User: The target is an Escherichia protein of the PapB family, which regulates transcription of adhesin genes.

Its sequence is: MFMKLDEHILRHTLSCYRCSVKLTAANICNEHFWLLIELSGVRSEKIIMSLKDYLVDGFSKKEACEKNGVSLSYFSVTLKKLSYINNISALLSEYYHGDF

The starting minibinder, 86 residues long, is: QFPSPNDTAEELADRVERMVDAGDTSIEMKRQARILYGRAANEFLRHPSPENLRNIERAIALGERIGDDDVEESIQLLRDLARAYQ

Modelled complex:
Amino acid sequence: MFMKLDEHILRHTLSCYRCSVKLTAANICNEHFWLLIELSGVRSEKIIMSLKDYLVDGFSKKEACEKNGVSLSYFSVTLKKLSYINNISALLSEYYHGDF
Amino acid sequence: QFPSPNDTAEELADRVERMVDAGDTSIEMKRQARILYGRAANEFLRHPSPENLRNIERAIALGERIGDDDVEESIQLLRDLARAYQ
Repeated sequence: MFMKLDEHILRHTLSCYRCSVKLTAANICNEHFWLLIELSGVRSEKIIMSLKDYLVDGFSKKEACEKNGVSLSYFSVTLKKLSYINNISALLSEYYHGDF
Repeated sequence: QFPSPNDTAEELADRVERMVDAGDTSIEMKRQARILYGRAANEFLRHPSPENLRNIERAIALGERIGDDDVEESIQLLRDLARAYQ
């Protein structure tokens, strides 16, 4: 009983850290990235690839923007959109299988 | 497409450590380190365990050696996870 409760509290605490963390360099896998893109409605190949370079492949924001020919300001706005979608998606997951 | 999406945090830590020990300061070394930080956190969050905690601790130590200012949020997450476990 106590070990299961302690483990549940630990996993809930760790899930809260995951849910509250902004999307940053290389902190999501490829499949996660494409789900966010699908939900976002973003369609420009250049911005999509720059975000993937940053979020999945670990290039810096500057490197990703230079590689793909996108402005840092356009990149930043779109990254915020993905971050919002990611946060809402994490909240929605509680209505399916809420425990981690 | 490097490193492989299937690399574990342990494999990434081994590789980044070798690069840092060899004096590598390149963009590629820092890129692989960023992947390590994310992978170590994710493996631990999926399965909190002493082994996965050890990989977090390795990632923190490497991050402090590298000194990449752009990843402080990632390193702080790793520190927070290690503290919460202990």

Where does it sit on the target?

Reply: The site includes the target's loop residues Lys22, Thr24 to Asn27 and Gly58 to Ser60, along with its helical Asp57 and Lys61 to Glu63. The binder faces the target with helices 2 and 4, and initially also reaches target Leu10, Leu14, Tyr17, Arg18 and Val21. All structures and binding effects here are computed, and only experiments could confirm them.

User: What happens with glutamine in place of Leu45 and aspartate in place of Glu73 in the binder?

Reply: Computed binding goes up, and this mutant becomes the parent sequence. On helix 4, Glu73 rests against target Thr24, whereas the shorter Asp73 forms a salt bridge with target Lys61. On helix 2, Leu45 lies against target Leu14 and Arg18, while Gln45 only grazes target Val21. The binder shifts: its Asp70 meets target Ser60, its Ile35 leaves target Asp57, and its Phe44 and Pro48 leave target Leu14. The new charge pair may explain the gain, but neither mutation is tested alone.

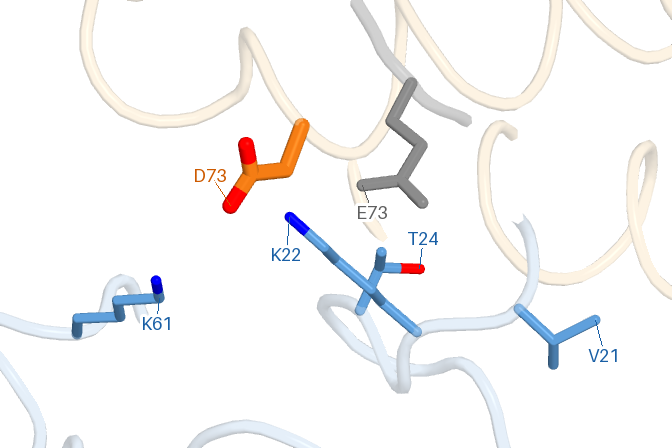
Aspartate in place of Glu73, with the old side chain gray, the new one orange, and target residues including Thr24 and Lys61 blue. The close-ups each come from a single predicted structure, whose polar contacts are dashed; the description keeps to bonds found in a majority of the models.

User: How about methionine in place of Arg34 and isoleucine in place of Gly38?

Reply: Computed binding drops sharply, and the mutant has no reliable placement. Arg34, on helix 2, lies against target Ala25, Gly58 and Ser60, hydrogen-bonds to that glycine's backbone and pairs with target Glu63. Methionine cannot supply those polar interactions. Gly38, a turn along, skims target Ala25 to Asn27, where isoleucine may not fit.

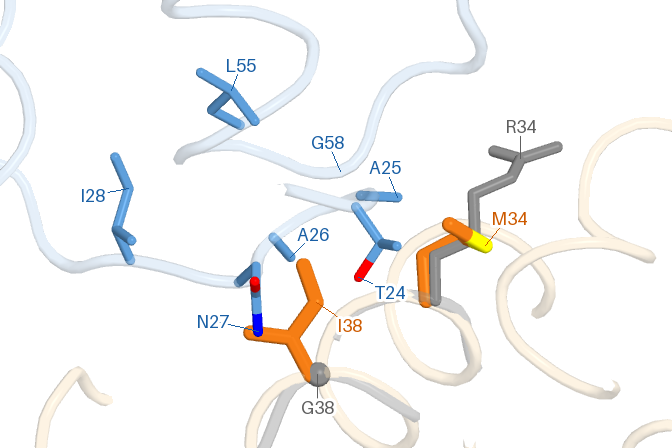
Methionine in place of Arg34 and isoleucine in place of Gly38, overlaid on the parent pose near target Thr24 to Ile28 and Gly58.

User: And leucine in place of Asp70, with serine in place of Asp73?

Reply: This sends computed binding far down, with no dependable pose. Both helix 4 carboxylates disappear, Asp70 beside target Ser60 and Asp73 opposite target Lys61. Losing negative charge beside a lysine-rich patch is a plausible cause.

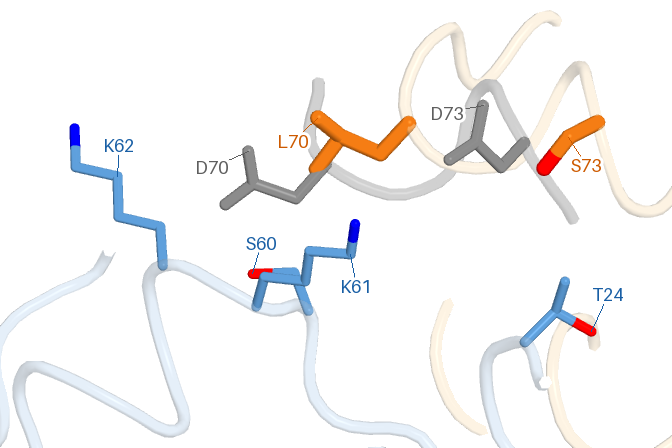
Leucine in place of Asp70 and serine in place of Asp73, with target Thr24, Ser60, Lys61 and Lys62.

User: What about asparagine in place of Arg31 and histidine in place of Ser74?

Reply: Computed binding falls steeply, leaving the arrangement uncertain. Arg31, on helix 2, hydrogen-bonds to the backbone of target Asp57 and lies along target Gly58 and Phe59. Asparagine is probably too short to do likewise. Histidine also adds bulk on helix 4, where Ser74 brushes target Thr24 and Ala25.

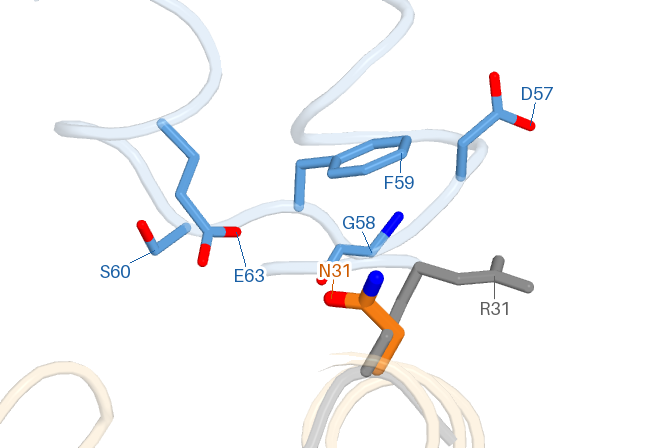
Asparagine in place of Arg31, overlaid on the parent pose beside target Asp57 to Ser60 and Glu63.

User: What follows from glutamine in place of Asp70 and glutamine in place of Leu77?

Reply: A large fall in computed binding, without a trustworthy pose. The binder loses a charge next to target Ser60 and a hydrophobic helix 4 side chain that lightly meets target Thr24. Either loss could matter.

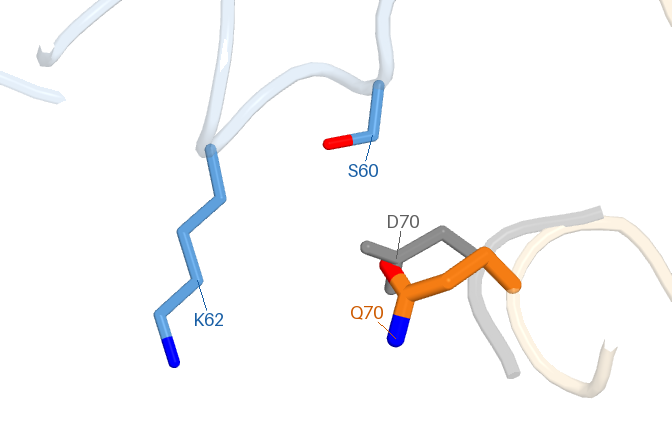
Glutamine in place of Asp70, near target Ser60 and Lys62.

User: Suppose there is tyrosine in place of Arg31 and asparagine in place of Ser74.

Reply: Computed binding goes down heavily, and no clear complex emerges. A rigid tyrosine ring may be unable to reproduce arginine's bond to the target Asp57 backbone, though the larger residue at binder position 74 could contribute.

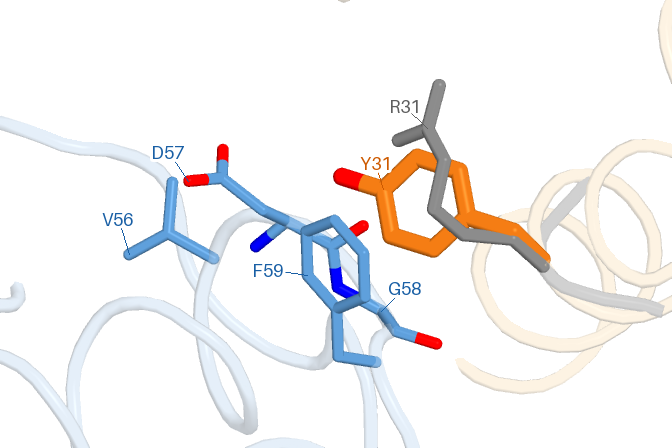
Tyrosine in place of Arg31, overlaid on the parent pose by target Val56 to Phe59.

User: What does proline in place of Ile27 do?

Reply: Computed binding goes up greatly, making this the parent sequence. Both residues only graze target Glu63, so the local contacts don't explain the gain. The pose does shift. Position 27 lies near the start of helix 2, where proline's restricted backbone is often well tolerated and might help set the helix's orientation.

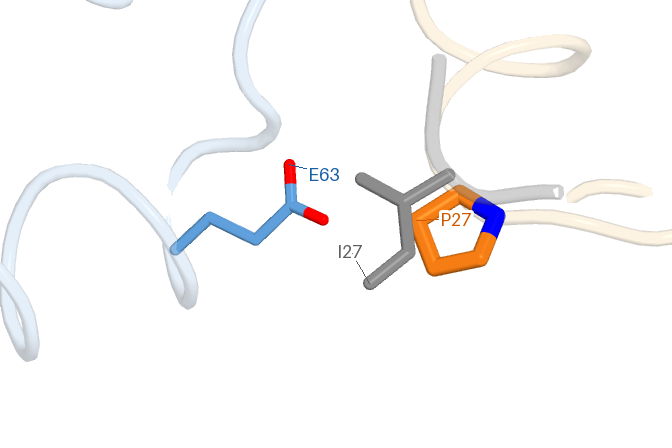
Proline in place of Ile27, beside target Glu63.

User: And serine in place of Asp24, plus phenylalanine in place of Arg31?

Reply: Computed binding is much lower, with the pose unresolved. Asp24 sits in a binder loop without lasting target contact. Suspicion therefore falls on phenylalanine, whose side chain cannot hydrogen-bond to target Asp57, although its effect isn't isolated.

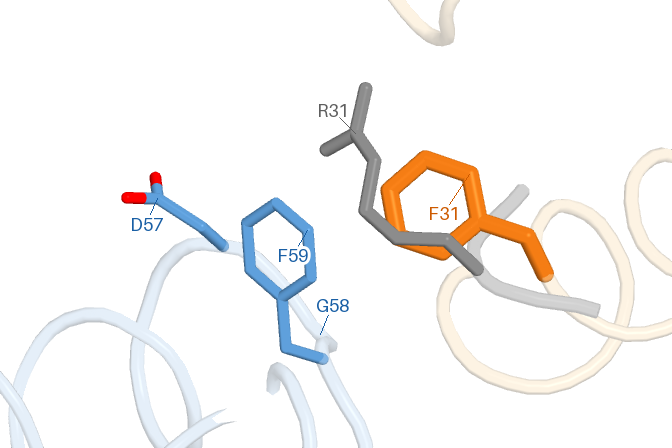
Phenylalanine in place of Arg31, with target Asp57, Gly58 and Phe59.

User: How does the binder fare with valine in place of Arg34 and leucine in place of Asp70?

Reply: Its computed binding plunges, and it cannot be placed with confidence. In the parent sequence, Asp70 now hydrogen-bonds to target Ser60, while Arg34 engages target Gly58 and Glu63. Hydrocarbon side chains would leave those polar groups without their partners.

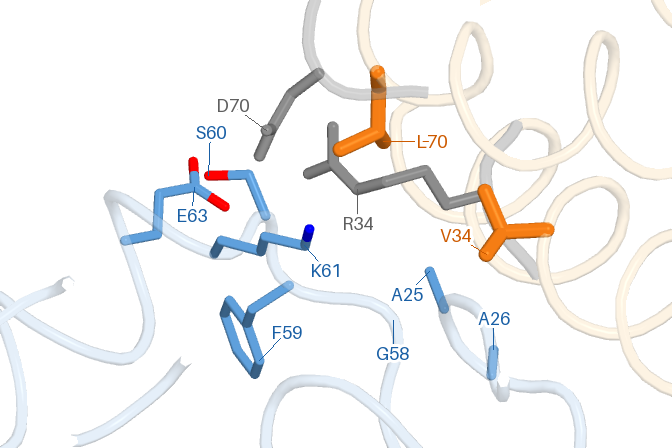
Valine in place of Arg34 and leucine in place of Asp70, among target residues including Gly58, Ser60 and Glu63.

User: What about valine in place of Ala84?

Reply: Computed binding stays about level, so the parent sequence is kept. Ala84, late in helix 4, has only glancing contact with target Leu14, and valine finds no consistent partner. The position seems peripheral.

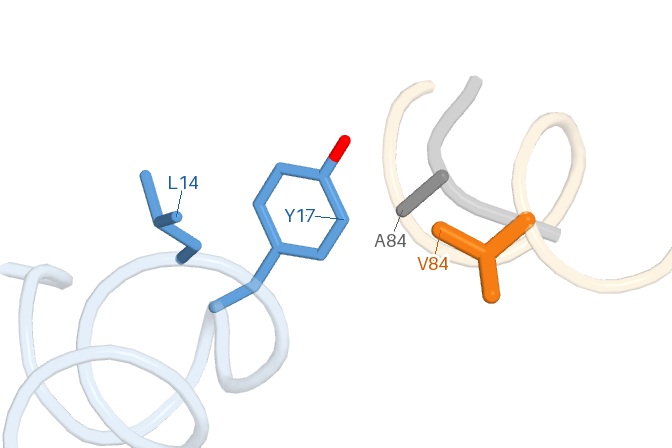
Valine in place of Ala84, with target Leu14 and Tyr17.

User: And arginine in place of Gln45, with alanine in place of Ser74?

Reply: Computed binding goes down. Gln45 has no persistent target contact by now, and arginine only just reaches target Asn27. Ala74 keeps serine's faint contact with target Thr24 but not with target Ala25. These marginal differences don't clearly explain the decline.

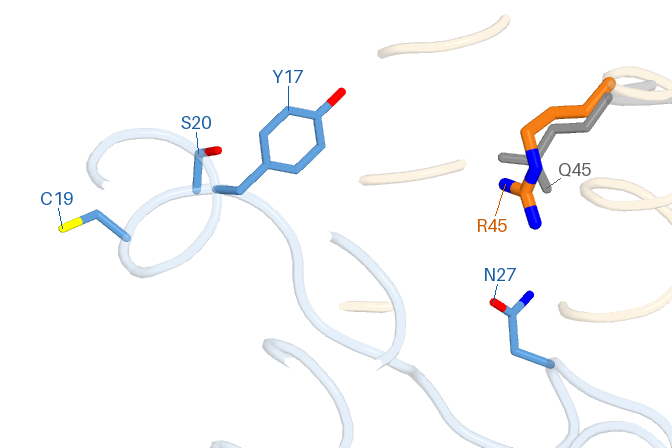
Arginine in place of Gln45, with target Tyr17, Cys19, Ser20 and Asn27.

User: What comes of glutamate in place of Phe2 and alanine in place of Arg34?

Reply: A steep drop in computed binding. Binder position 2, in a loop, has no regular target partner either way. Ala34 merely skims target Ala25, Ala26 and Gly58, losing arginine's backbone hydrogen bond and its salt bridge to target Glu63. That loss is the likelier cause.

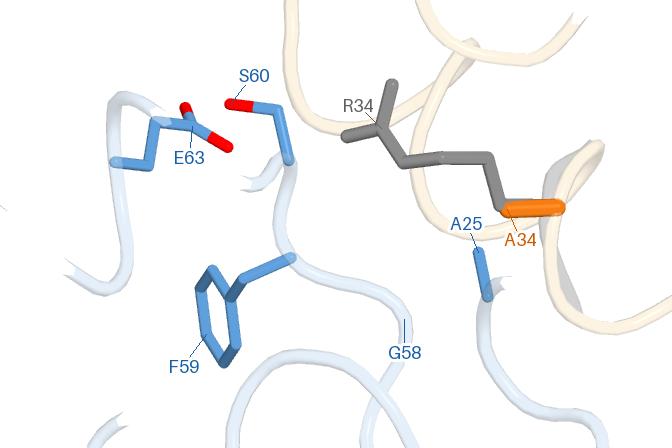
Alanine in place of Arg34, facing target Ala25, Gly58 to Ser60 and Glu63.

User: How about arginine in place of Phe44 and aspartate in place of Val71?

Reply: Computed binding rises, and both mutations pass into the parent sequence. Neither position, on helices 2 and 4 respectively, holds a target contact before or after, so direct contacts offer no explanation. The pose shifts, suggesting that exchanging these hydrophobic residues for charged ones acts indirectly.

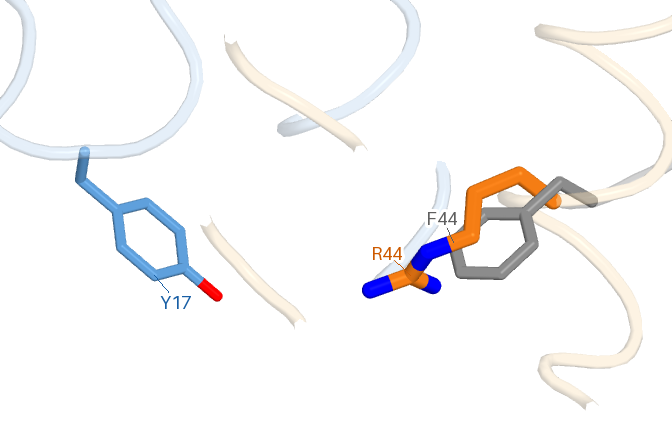
Arginine in place of Phe44, shown with target Tyr17.

User: What happens with phenylalanine in place of Gly38 and tyrosine in place of Asp70?

Reply: Computed binding goes far down, and no convincing pose remains. A ring at position 38 may crowd the target's Ala25 to Asn27 loop, which glycine lets helix 2 approach. Tyrosine also replaces a compact acid against target Ser60.

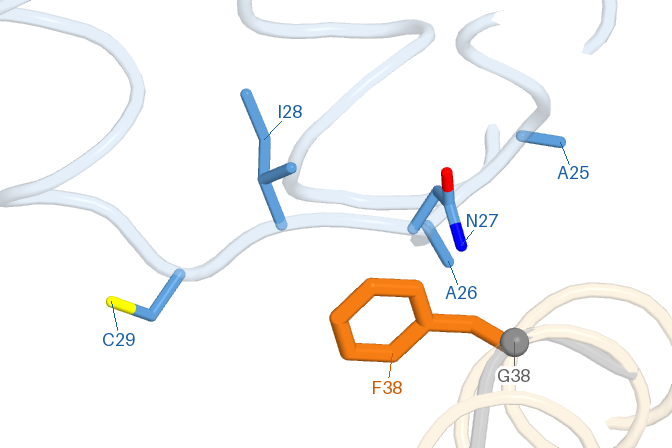
Phenylalanine in place of Gly38, overlaid on the parent pose at target Ala25 to Cys29.

User: And leucine in place of Arg31, together with serine in place of Asp70?

Reply: The pair lowers computed binding greatly and leaves the docking uncertain. Leucine lacks arginine's reach and its hydrogen-bond donors for target Asp57. Serine stays polar beside target Ser60 but gives up the charge. Their effects cannot be separated.

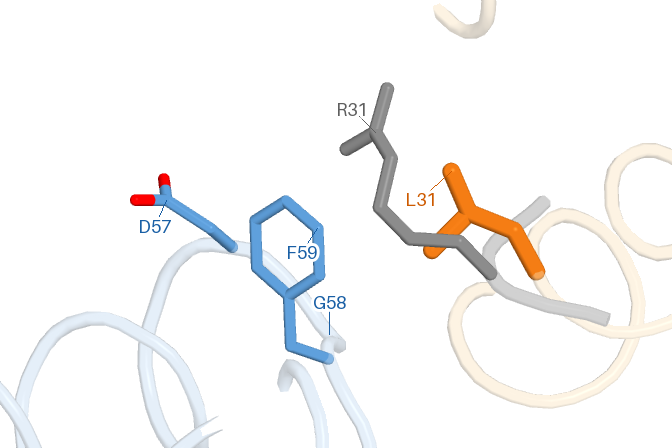
Leucine in place of Arg31, near target Asp57, Gly58 and Phe59.

User: What about tyrosine in place of Gly38 and tyrosine in place of Asp73?

Reply: Computed binding falls a long way, with no credible placement. Asp73 now forms salt bridges with target Lys22 and Lys61, which neutral tyrosine cannot maintain. The other ring could obstruct the approach to the target loop around Ala26.

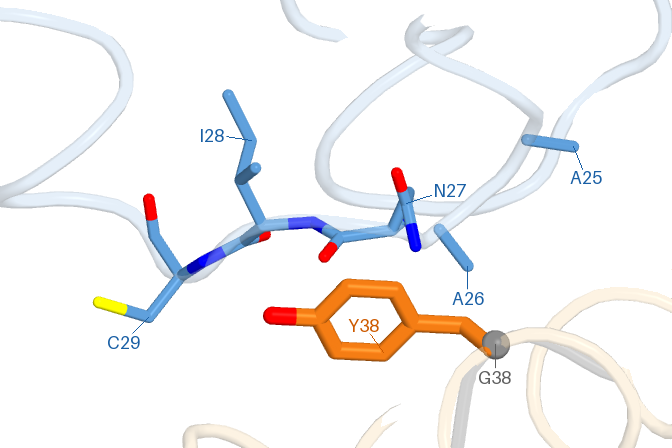
Tyrosine in place of Gly38, overlaid on the parent pose beside target Ala25 to Cys29.

User: What does lysine in place of Arg31 do?

Reply: Computed binding goes down sharply. Lysine still lies against target Gly58, but loses the hydrogen bond to target Asp57 and the packing against that residue and target Phe59. As the binder moves, its Asn42 trades a backbone hydrogen bond with target Asn27 for one with target Lys22, and its Asp73 loses the salt bridge to that lysine. This lone mutation suggests that positive charge is not enough, and that arginine's longer reach and flat guanidinium group matter.

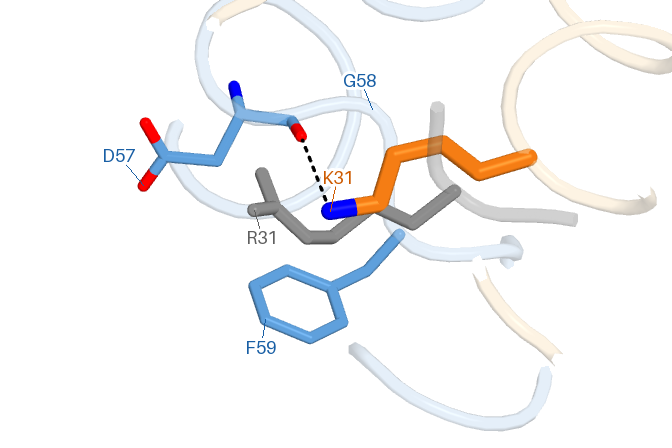
Lysine in place of Arg31, alongside target Asp57, Gly58 and Phe59.

User: And lysine in place of Arg34, with phenylalanine in place of Asp73?

Reply: There is a large decrease in computed binding, and the pose is undetermined. Lysine keeps the charge but may not span the target's Gly58 backbone and Glu63 as arginine does. Phenylalanine cannot form salt bridges with target Lys22 and Lys61, so lysine's share of the loss is unknown.

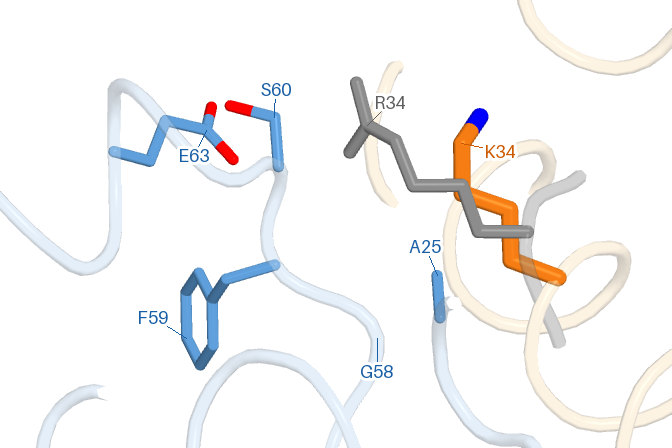
Lysine in place of Arg34, with target Ala25, Gly58 to Ser60 and Glu63.

User: Which design ranks highest overall?

Reply: The one with glutamine in place of Leu45, aspartate in place of Glu73, proline in place of Ile27, arginine in place of Phe44 and aspartate in place of Val71. Its computed binding is far above the starting design's, and its interface is predicted with confidence.

Its sequence is: QFPSPNDTAEELADRVERMVDAGDTSPEMKRQARILYGRAANERQRHPSPENLRNIERAIALGERIGDDDDEDSIQLLRDLARAYQ

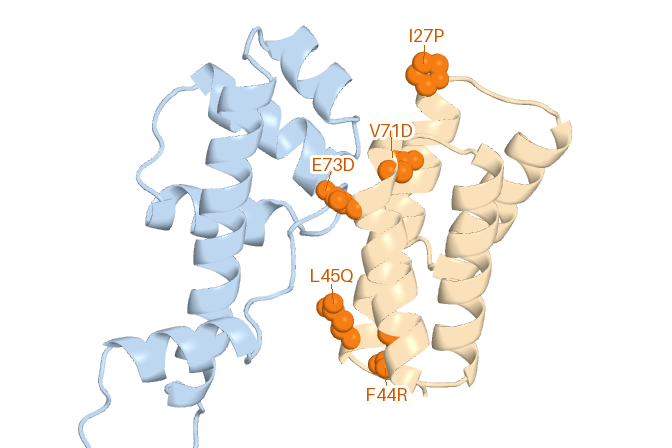
The whole complex, with the target pale blue, the binder pale orange and side chains that differ from the start as orange spheres.

User: What does this target want from a binder?

Reply: The predictions favor arginine at binder positions 31 and 34, hydrogen-bonding to the backbones of target Asp57 and Gly58 respectively, with Arg34 also pairing with target Glu63. They favor short acids on helix 4, with Asp70 against target Ser60 and Asp73 bridging target Lys22 and Lys61. Binder Ile35 on target Ala26 and binder Asn42 at the target Asn27 backbone complete the modelled interface, though neither is varied. Outside this core, they prefer the binder's Pro27 and the combination of Arg44 and Asp71.

They disfavor replacing Arg31, even with lysine. They also argue against replacing Arg34, removing the acid at binder position 70 or 73, or putting bulk at Gly38, though that evidence comes only from paired mutations.